Designing a minibinder against a phosphoesterase

The target is a phosphoesterase from the Terrabacteria group.

Target sequence: MKIVIVSDSHGNREILEKIVLQNPSANIFLHAGDSGLCKLEISPYVSVKGNCDYESDFPDKLIIKTPYGNLYMTHGNRLYEINSHTLEKNNAKIFVFGHTHQHLVEKIDDCYIFNPGSVSLPRDGTNGTYLVLDITSDDVSYKFIYL

Starting binder sequence: QSAMDGLSMVAVATEDGLVIALRIGSASVWVEYDYDEIASARLEIDEDEYSIVVVPLETGAILRFSAARSENEGNLDEVDEAMSDVAEYLRRNR

Structure prediction before any mutation:
Amino acid sequence: MKIVIVSDSHGNREILEKIVLQNPSANIFLHAGDSGLCKLEISPYVSVKGNCDYESDFPDKLIIKTPYGNLYMTHGNRLYEINSHTLEKNNAKIFVFGHTHQHLVEKIDDCYIFNPGSVSLPRDGTNGTYLVLDITSDDVSYKFIYL
Amino acid sequence: QSAMDGLSMVAVATEDGLVIALRIGSASVWVEYDYDEIASARLEIDEDEYSIVVVPLETGAILRFSAARSENEGNLDEVDEAMSDVAEYLRRNR
Repeated sequence: MKIVIVSDSHGNREILEKIVLQNPSANIFLHAGDSGLCKLEISPYVSVKGNCDYESDFPDKLIIKTPYGNLYMTHGNRLYEINSHTLEKNNAKIFVFGHTHQHLVEKIDDCYIFNPGSVSLPRDGTNGTYLVLDITSDDVSYKFIYL
Repeated sequence: QSAMDGLSMVAVATEDGLVIALRIGSASVWVEYDYDEIASARLEIDEDEYSIVVVPLETGAILRFSAARSENEGNLDEVDEAMSDVAEYLRRNR
């Protein structure tokens, strides 16, 4: 199962469209919030609401079924700490957030925590990043794509 | 203005809350609401689509989850039953 995850694009529709064209085999495109776009403009991305998405009616959170377990996604503008308790509370094997504009991967036991970073306004010393996941029942293969 | 559009959509009222499940492309996607997180949930039926409309207590936003009617007429009774169950729970526990 292949998942492409972007975040914090802040109105840059062009880069979101380019990423879709670069990933024709993806099963789903996810946006972790702060797109500055409406549902029609962000298609085919499935998005959660970020702190700057005041005009959009995106949900605050969503869950994706994967062969490895549940992927839980939220923007993370109200999270002070992400740890094993956060994963247990949400019954998730994969947790995805945005907000910080800093790409991140952590593994706690068999659970993963990701931030794709920002495609347009990075705060991690890159020119921008997004995340590609290849998920099986036994493994979460991940790659950060640098823009 | 839909928060999320699916190829198909179902809903389940559980002991703990409302589950809305959608088929988006080849992926299974769902959202979960505890009963204490929502002010209301209802089914809306238009010419071409049906929608589950959720109003969260914290924000009062209108969240709309939609699917096309023409390929999903069999799901409407189940969604309507789930909305009735949610409404009954909220009425009893407020």

Every structure and binding outcome here is a computed prediction, and none has been measured.

Problem 1. Would a binder carrying W30D and L63Y be preferred over the starting design for engaging the target?

Solution. No, the start is predicted to bind far better. Its Trp30, on strand 3, makes a backbone hydrogen bond with target Ile63 and rests against Ile63, Ile64, Lys65 and Asn70. Its Leu63, on strand 6, meets target Asp57. The variant finds no reliable pose, and neither replacement can be blamed alone.

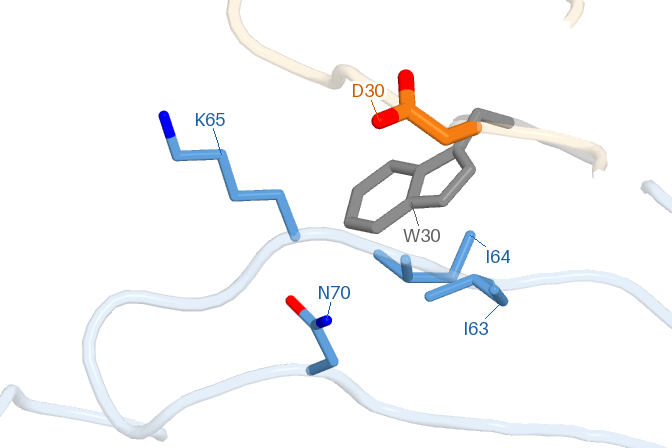
W30D overlaid on the earlier pose near target Ile63, Ile64, Lys65 and Asn70, with the old side chain gray, the new orange and target residues blue. Only one of the repeated predictions is pictured each time, with dashes for its possible hydrogen bonds; the text goes by what most predictions agree on, which may be fewer bonds.

Problem 2. Is W30E alone a favourable change for binding the target?

Solution. No, it is predicted to be very unfavourable, again leaving no dependable pose. Glutamate lacks the broad ring of binder Trp30, whose packing this design may rely on. The start remains the running best.

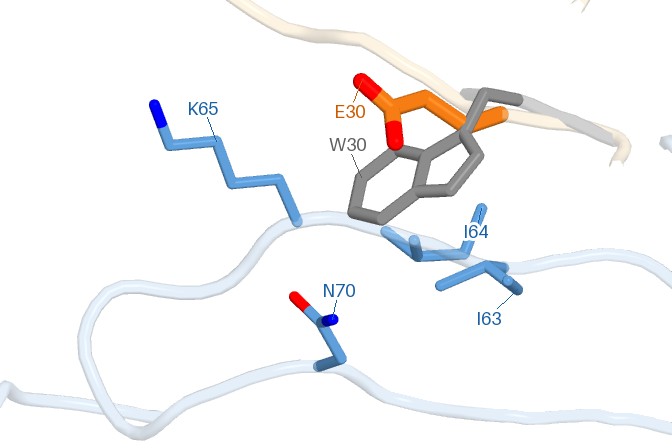
W30E overlaid on the earlier pose near target Ile63, Ile64, Lys65 and Asn70.

Problem 3. Might the V31W variant be expected to bind more poorly?

Solution. Yes, much poorer binding is expected, so it is dropped. Binder Val31, on strand 3, sits against target Leu62. With tryptophan the complex cannot be placed confidently, perhaps because the ring overfills a space suited to valine.

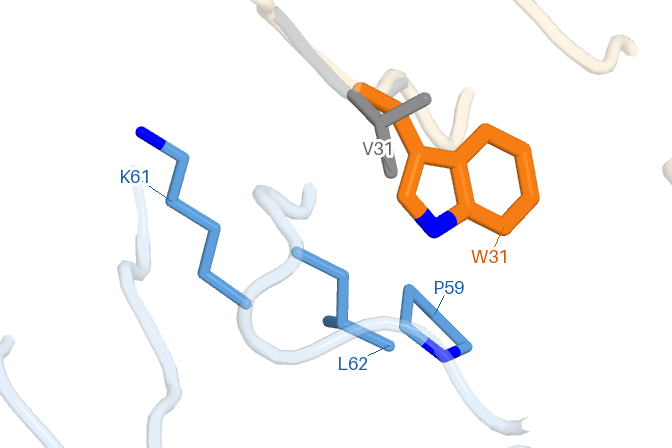
V31W overlaid on the earlier pose near target Pro59, Lys61 and Leu62.

Problem 4. Following S28L and A61S, how does the binder compare with the running best?

Solution. It is predicted to bind better, and both replacements are kept. On strand 3, binder Leu28 retains serine's backbone hydrogen bond to target Lys65 and adds packing, plausibly along the lysine's hydrocarbon stem. Binder loop residue 61, previously without steady contact, now grazes target Lys49 and Asp57. The gain belongs to the pair, and comes despite binder Glu37 losing its salt bridge to target Lys61.

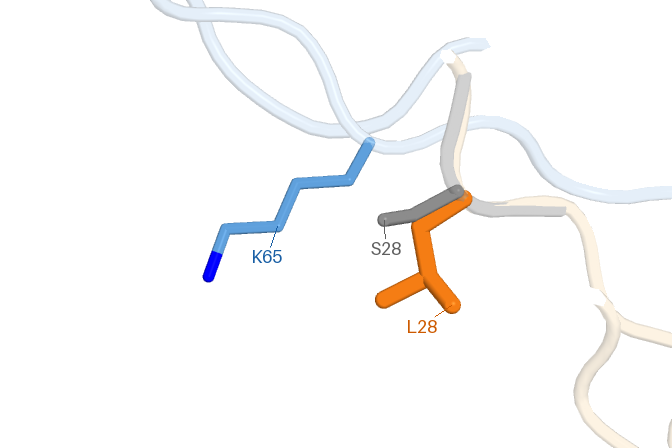
S28L beside target Lys65.

Problem 5. Would the variant with L28W and E37R be preferred over the running best?

Solution. No, it is predicted to bind far worse and has no trustworthy pose. Tryptophan may be too bulky where binder Leu28 meets target Lys65. In a binder loop, arginine puts a positive charge where Glu37 brushed target Lys61. Either could be responsible.

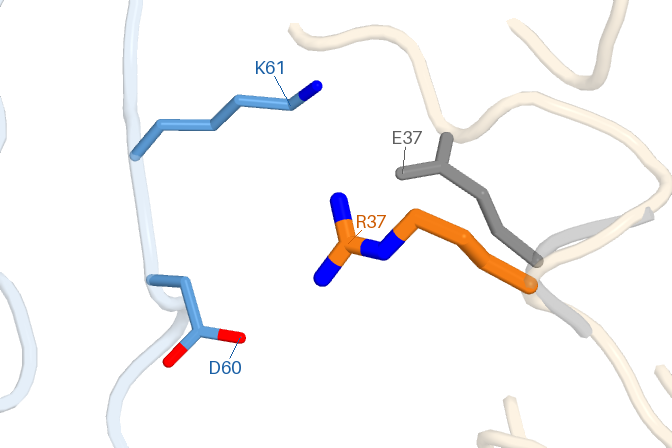
E37R overlaid on the earlier pose near target Asp60 and Lys61.

Problem 6. Are E32Q and L63Y together favourable for binding?

Solution. No, the prediction is strongly unfavourable, and both are discarded. Binder Glu32, on strand 3, lay against target Ile63, whereas glutamine only skims Lys61. Binder Tyr63 exchanges leucine's packing on target Asp57 for faint contact with Lys49, Phe58, Pro59 and Asp60. Both sites loosen, so the cause stays unresolved.

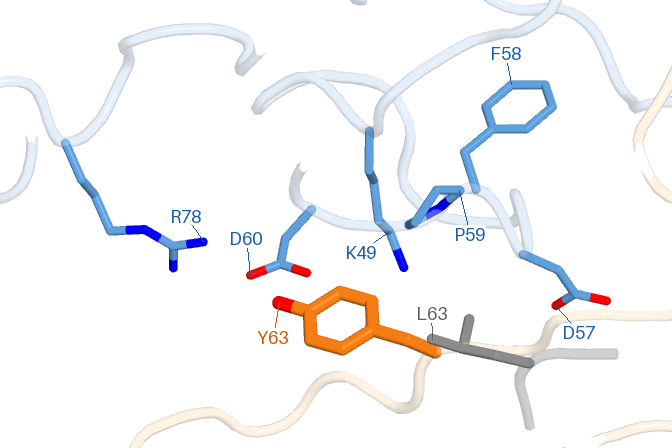
L63Y near target Lys49, Asp57, Phe58, Pro59 and Asp60.

Problem 7. Might W30E, made in the running best with Leu28 and Ser61, be expected to weaken binding?

Solution. No, it should bind better, and it is carried forward. Binder Glu30 gives up much of tryptophan's packing but keeps the backbone bond to target Ile63, and lies against Lys65, forming a salt bridge. Binder Glu37 regains its bridge and binder Leu63 reaches target Phe58, though Val31 leaves target Leu62. The same replacement fares badly in round 2, so context matters: perhaps Leu28, Ser61 or both hold the pose well enough for charge pairing to pay off.

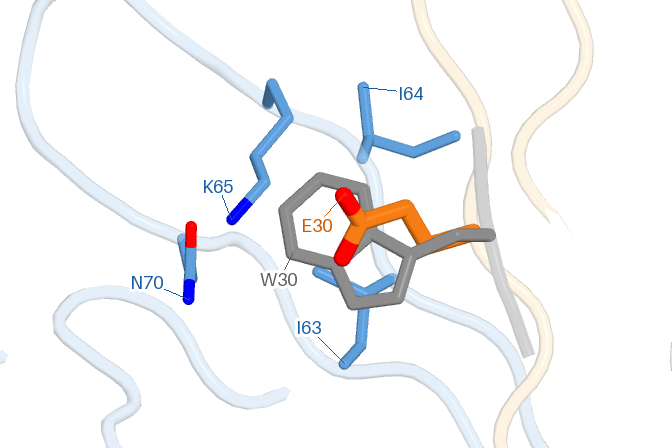
W30E beside target Ile63, Ile64, Lys65 and Asn70.

Problem 8. Following M9V and S26G, how does binding compare with the running best?

Solution. It is predicted to be comparable, so neither is adopted. Binder position 9, on strand 1, has no lasting target contact with either residue. Glycine removes the hydrogen bond from binder loop residue Ser26 to target Asn27, suggesting that this bond is dispensable. Contact with target Pro59 passes from binder Phe65 to Leu63.

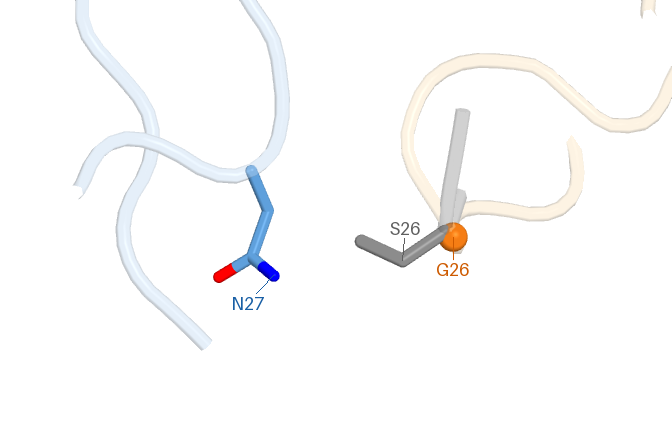
S26G beside target Asn27.

Problem 9. Would the variant with Q1M and A3L be preferred for engaging the target?

Solution. No, the running best is predicted to bind better. In the binder's opening loop, Met1 settles on target Leu40 and Leu3 on Asp57, Phe58 and Pro59, where the old residues made only glancing contacts. However, binder Met4 and Val31 lose target Pro59, binder Leu63 loses Phe58, and binder Glu58 nears the like-charged target Asp60. The new packing seems to displace more useful packing.

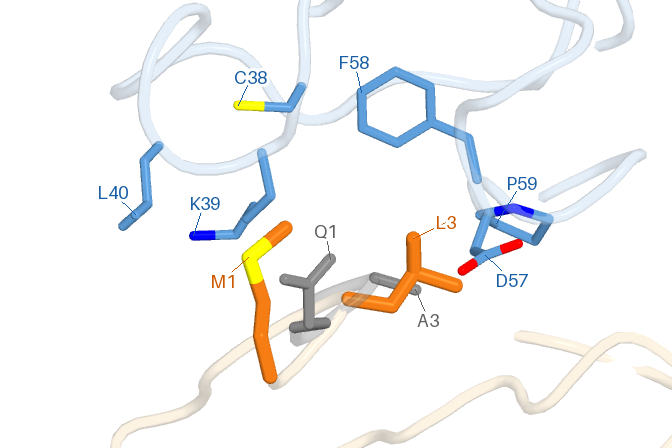
A3L and Q1M near target Leu40, Asp57, Phe58 and Pro59.

Problem 10. Is the combination of E32P and F65Y favourable for binding?

Solution. Yes, it is predicted to be favourable and becomes the running best. Binder Pro32 keeps glutamate's contact with target Ile63 and adds Lys61, its compact ring plausibly suiting their nonpolar surfaces. On strand 6, binder Tyr65 only brushes target Pro59, against which phenylalanine packed. Proline is the tempting explanation, but neither replacement is tested alone.

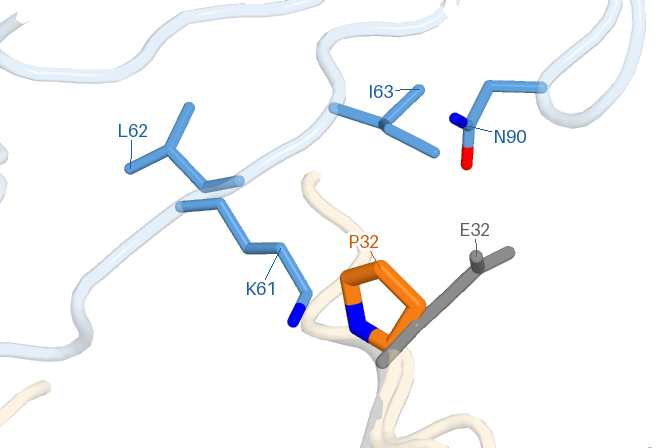
E32P beside target Lys61, Leu62 and Ile63.

Problem 11. Might the L28I variant be expected to bind more poorly?

Solution. No, binding should be similar, and leucine stays. Binder Ile28 makes the same backbone bond and packing with target Lys65, so the exact branching appears unimportant.

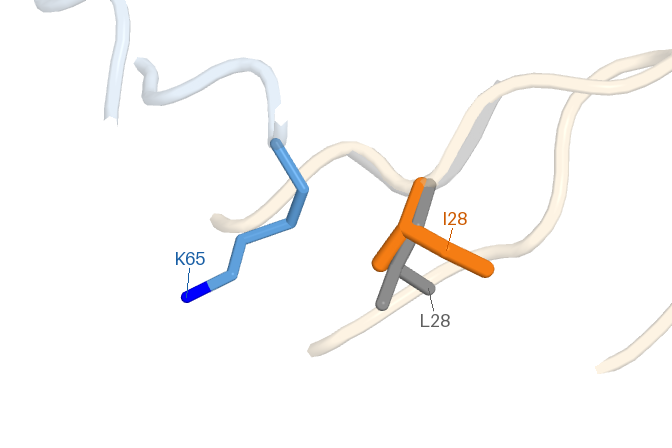
L28I beside target Lys65.

Problem 12. Following A3F and A27M, how does the binder compare with the running best?

Solution. It is predicted to bind worse and is set aside. Binder Phe3 trades alanine's light contacts around target Phe58 for equally light ones with Ser43, Pro44 and Tyr45, still grazing Lys39. On strand 3, binder Met27 extends alanine's contact with target Ile28 to Met1, Ile3 and Asn27. These contacts do not explain the decline.

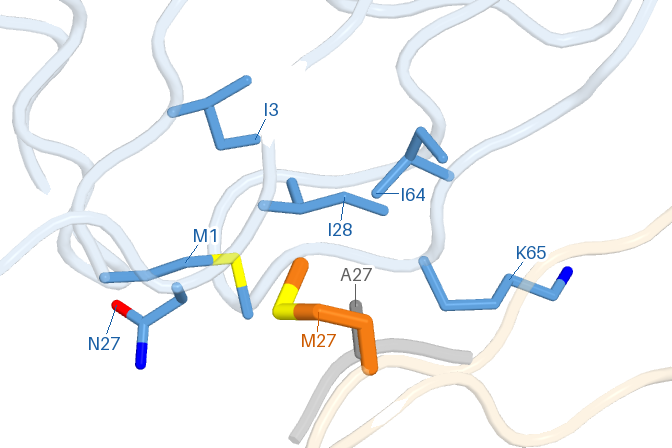
A27M beside target Met1, Ile3, Asn27 and Ile28.

Problem 13. Would the S61E variant be preferred over the running best?

Solution. No, neither is predicted to bind better, so serine remains. Binder Glu61 turns a fleeting contact with target Lys49 into a salt bridge, but binder Leu63 loses target Phe58. The two effects may cancel.

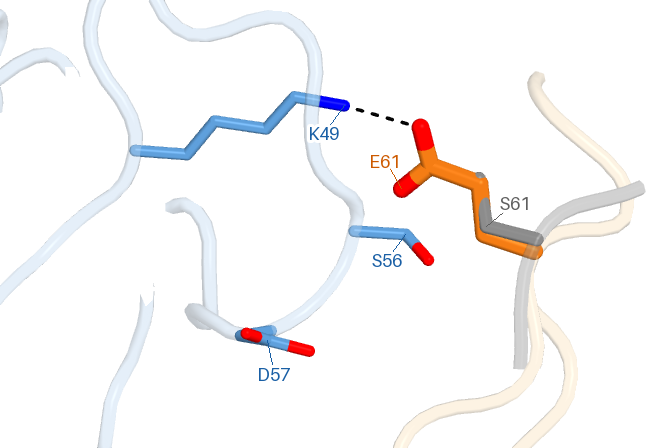
S61E near target Lys49, Ser56 and Asp57.

Problem 14. Are L28I and L63K together a favourable change?

Solution. They are predicted to be neutral and are not kept. Binder Ile28 again behaves like leucine. Binder Lys63 preserves packing on target Asp57 and Phe58 and hydrogen-bonds to the Phe58 backbone, while binder Ser2 bonds to target Lys39 and Ala3 settles on Phe58. Repulsion between the new lysine and target Lys49 may offset these gains.

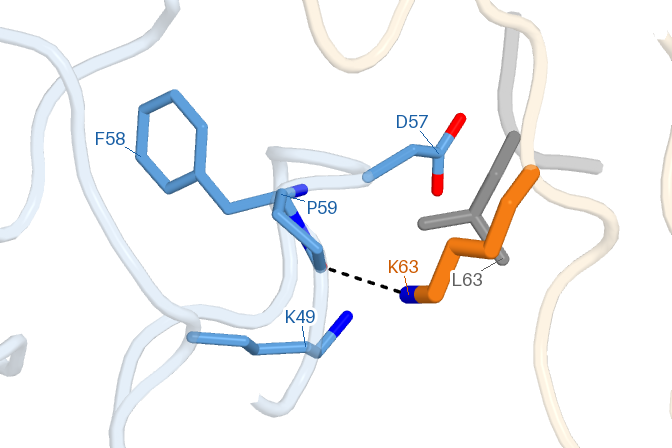
L63K near target Lys49, Asp57, Phe58 and Pro59.

Problem 15. Might L28V with I62V be expected to bind more poorly?

Solution. No, similar binding is expected, and the running best stands. Binder Val28, though smaller, keeps both the backbone bond and the packing with target Lys65. Binder loop residue 62 just grazes target Asp57 either way.

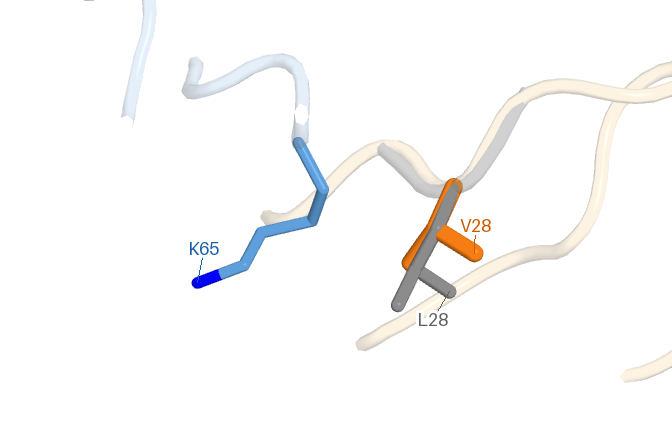
L28V beside target Lys65.

Problem 16. Following E37I, how does the binder compare with the running best?

Solution. It is predicted to bind worse and is rejected. Binder Glu37 forms a salt bridge with target Lys61, while uncharged isoleucine finds no steady partner. New hydrogen bonds, from binder Ser61 to target Ser56 and binder Arg64 to target Lys39, apparently fail to compensate.

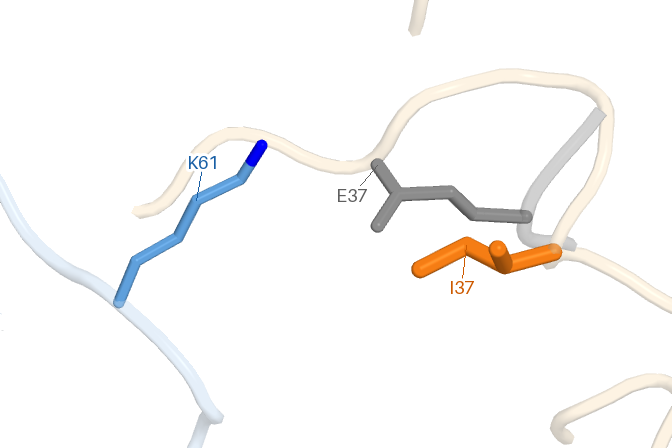
E37I near target Lys61.

The best design overall comes from round 10 and carries S28L, W30E, E32P, A61S and F65Y. It has a confidently modelled interface and is predicted to bind far better than the start.

Final sequence: QSAMDGLSMVAVATEDGLVIALRIGSALVEVPYDYDEIASARLEIDEDEYSIVVVPLETGSILRYSAARSENEGNLDEVDEAMSDVAEYLRRNR

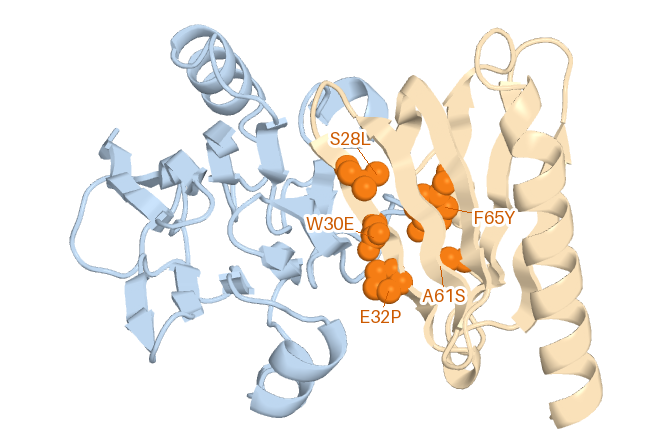
The final complex, with the target pale blue, the binder pale orange and side chains that differ from the start as orange spheres.

The predictions favour a binder whose strand 3 runs along target residues 61 to 65, with backbone hydrogen bonds from binder positions 28 and 30. Position 28 suits leucine, isoleucine or valine. Position 30 favours glutamate paired with target Lys65, though that benefit appears only with Leu28 and Ser61 present. Pro32, introduced with Tyr65, fits against target Lys61 and Ile63.

Acidic side chains suit the surrounding lysines: binder Glu37 pairs with target Lys61, Asp5 with Lys39 and Asp34 with Lys89, though only the first is probed by replacement. Nonpolar packing completes the interface, with binder Met4 and Ile24 on target Val46, Ala27 on Ile28, Val29 on Ile64, and leucine, or a tolerated lysine, at 63 on Asp57 and Phe58.

The predictions argue against tryptophan at binder position 31 and against giving up the acid at 37. Larger residues at 3 and 27, tryptophan at 28 and tyrosine at 63 also merit caution, although each appears only alongside another replacement.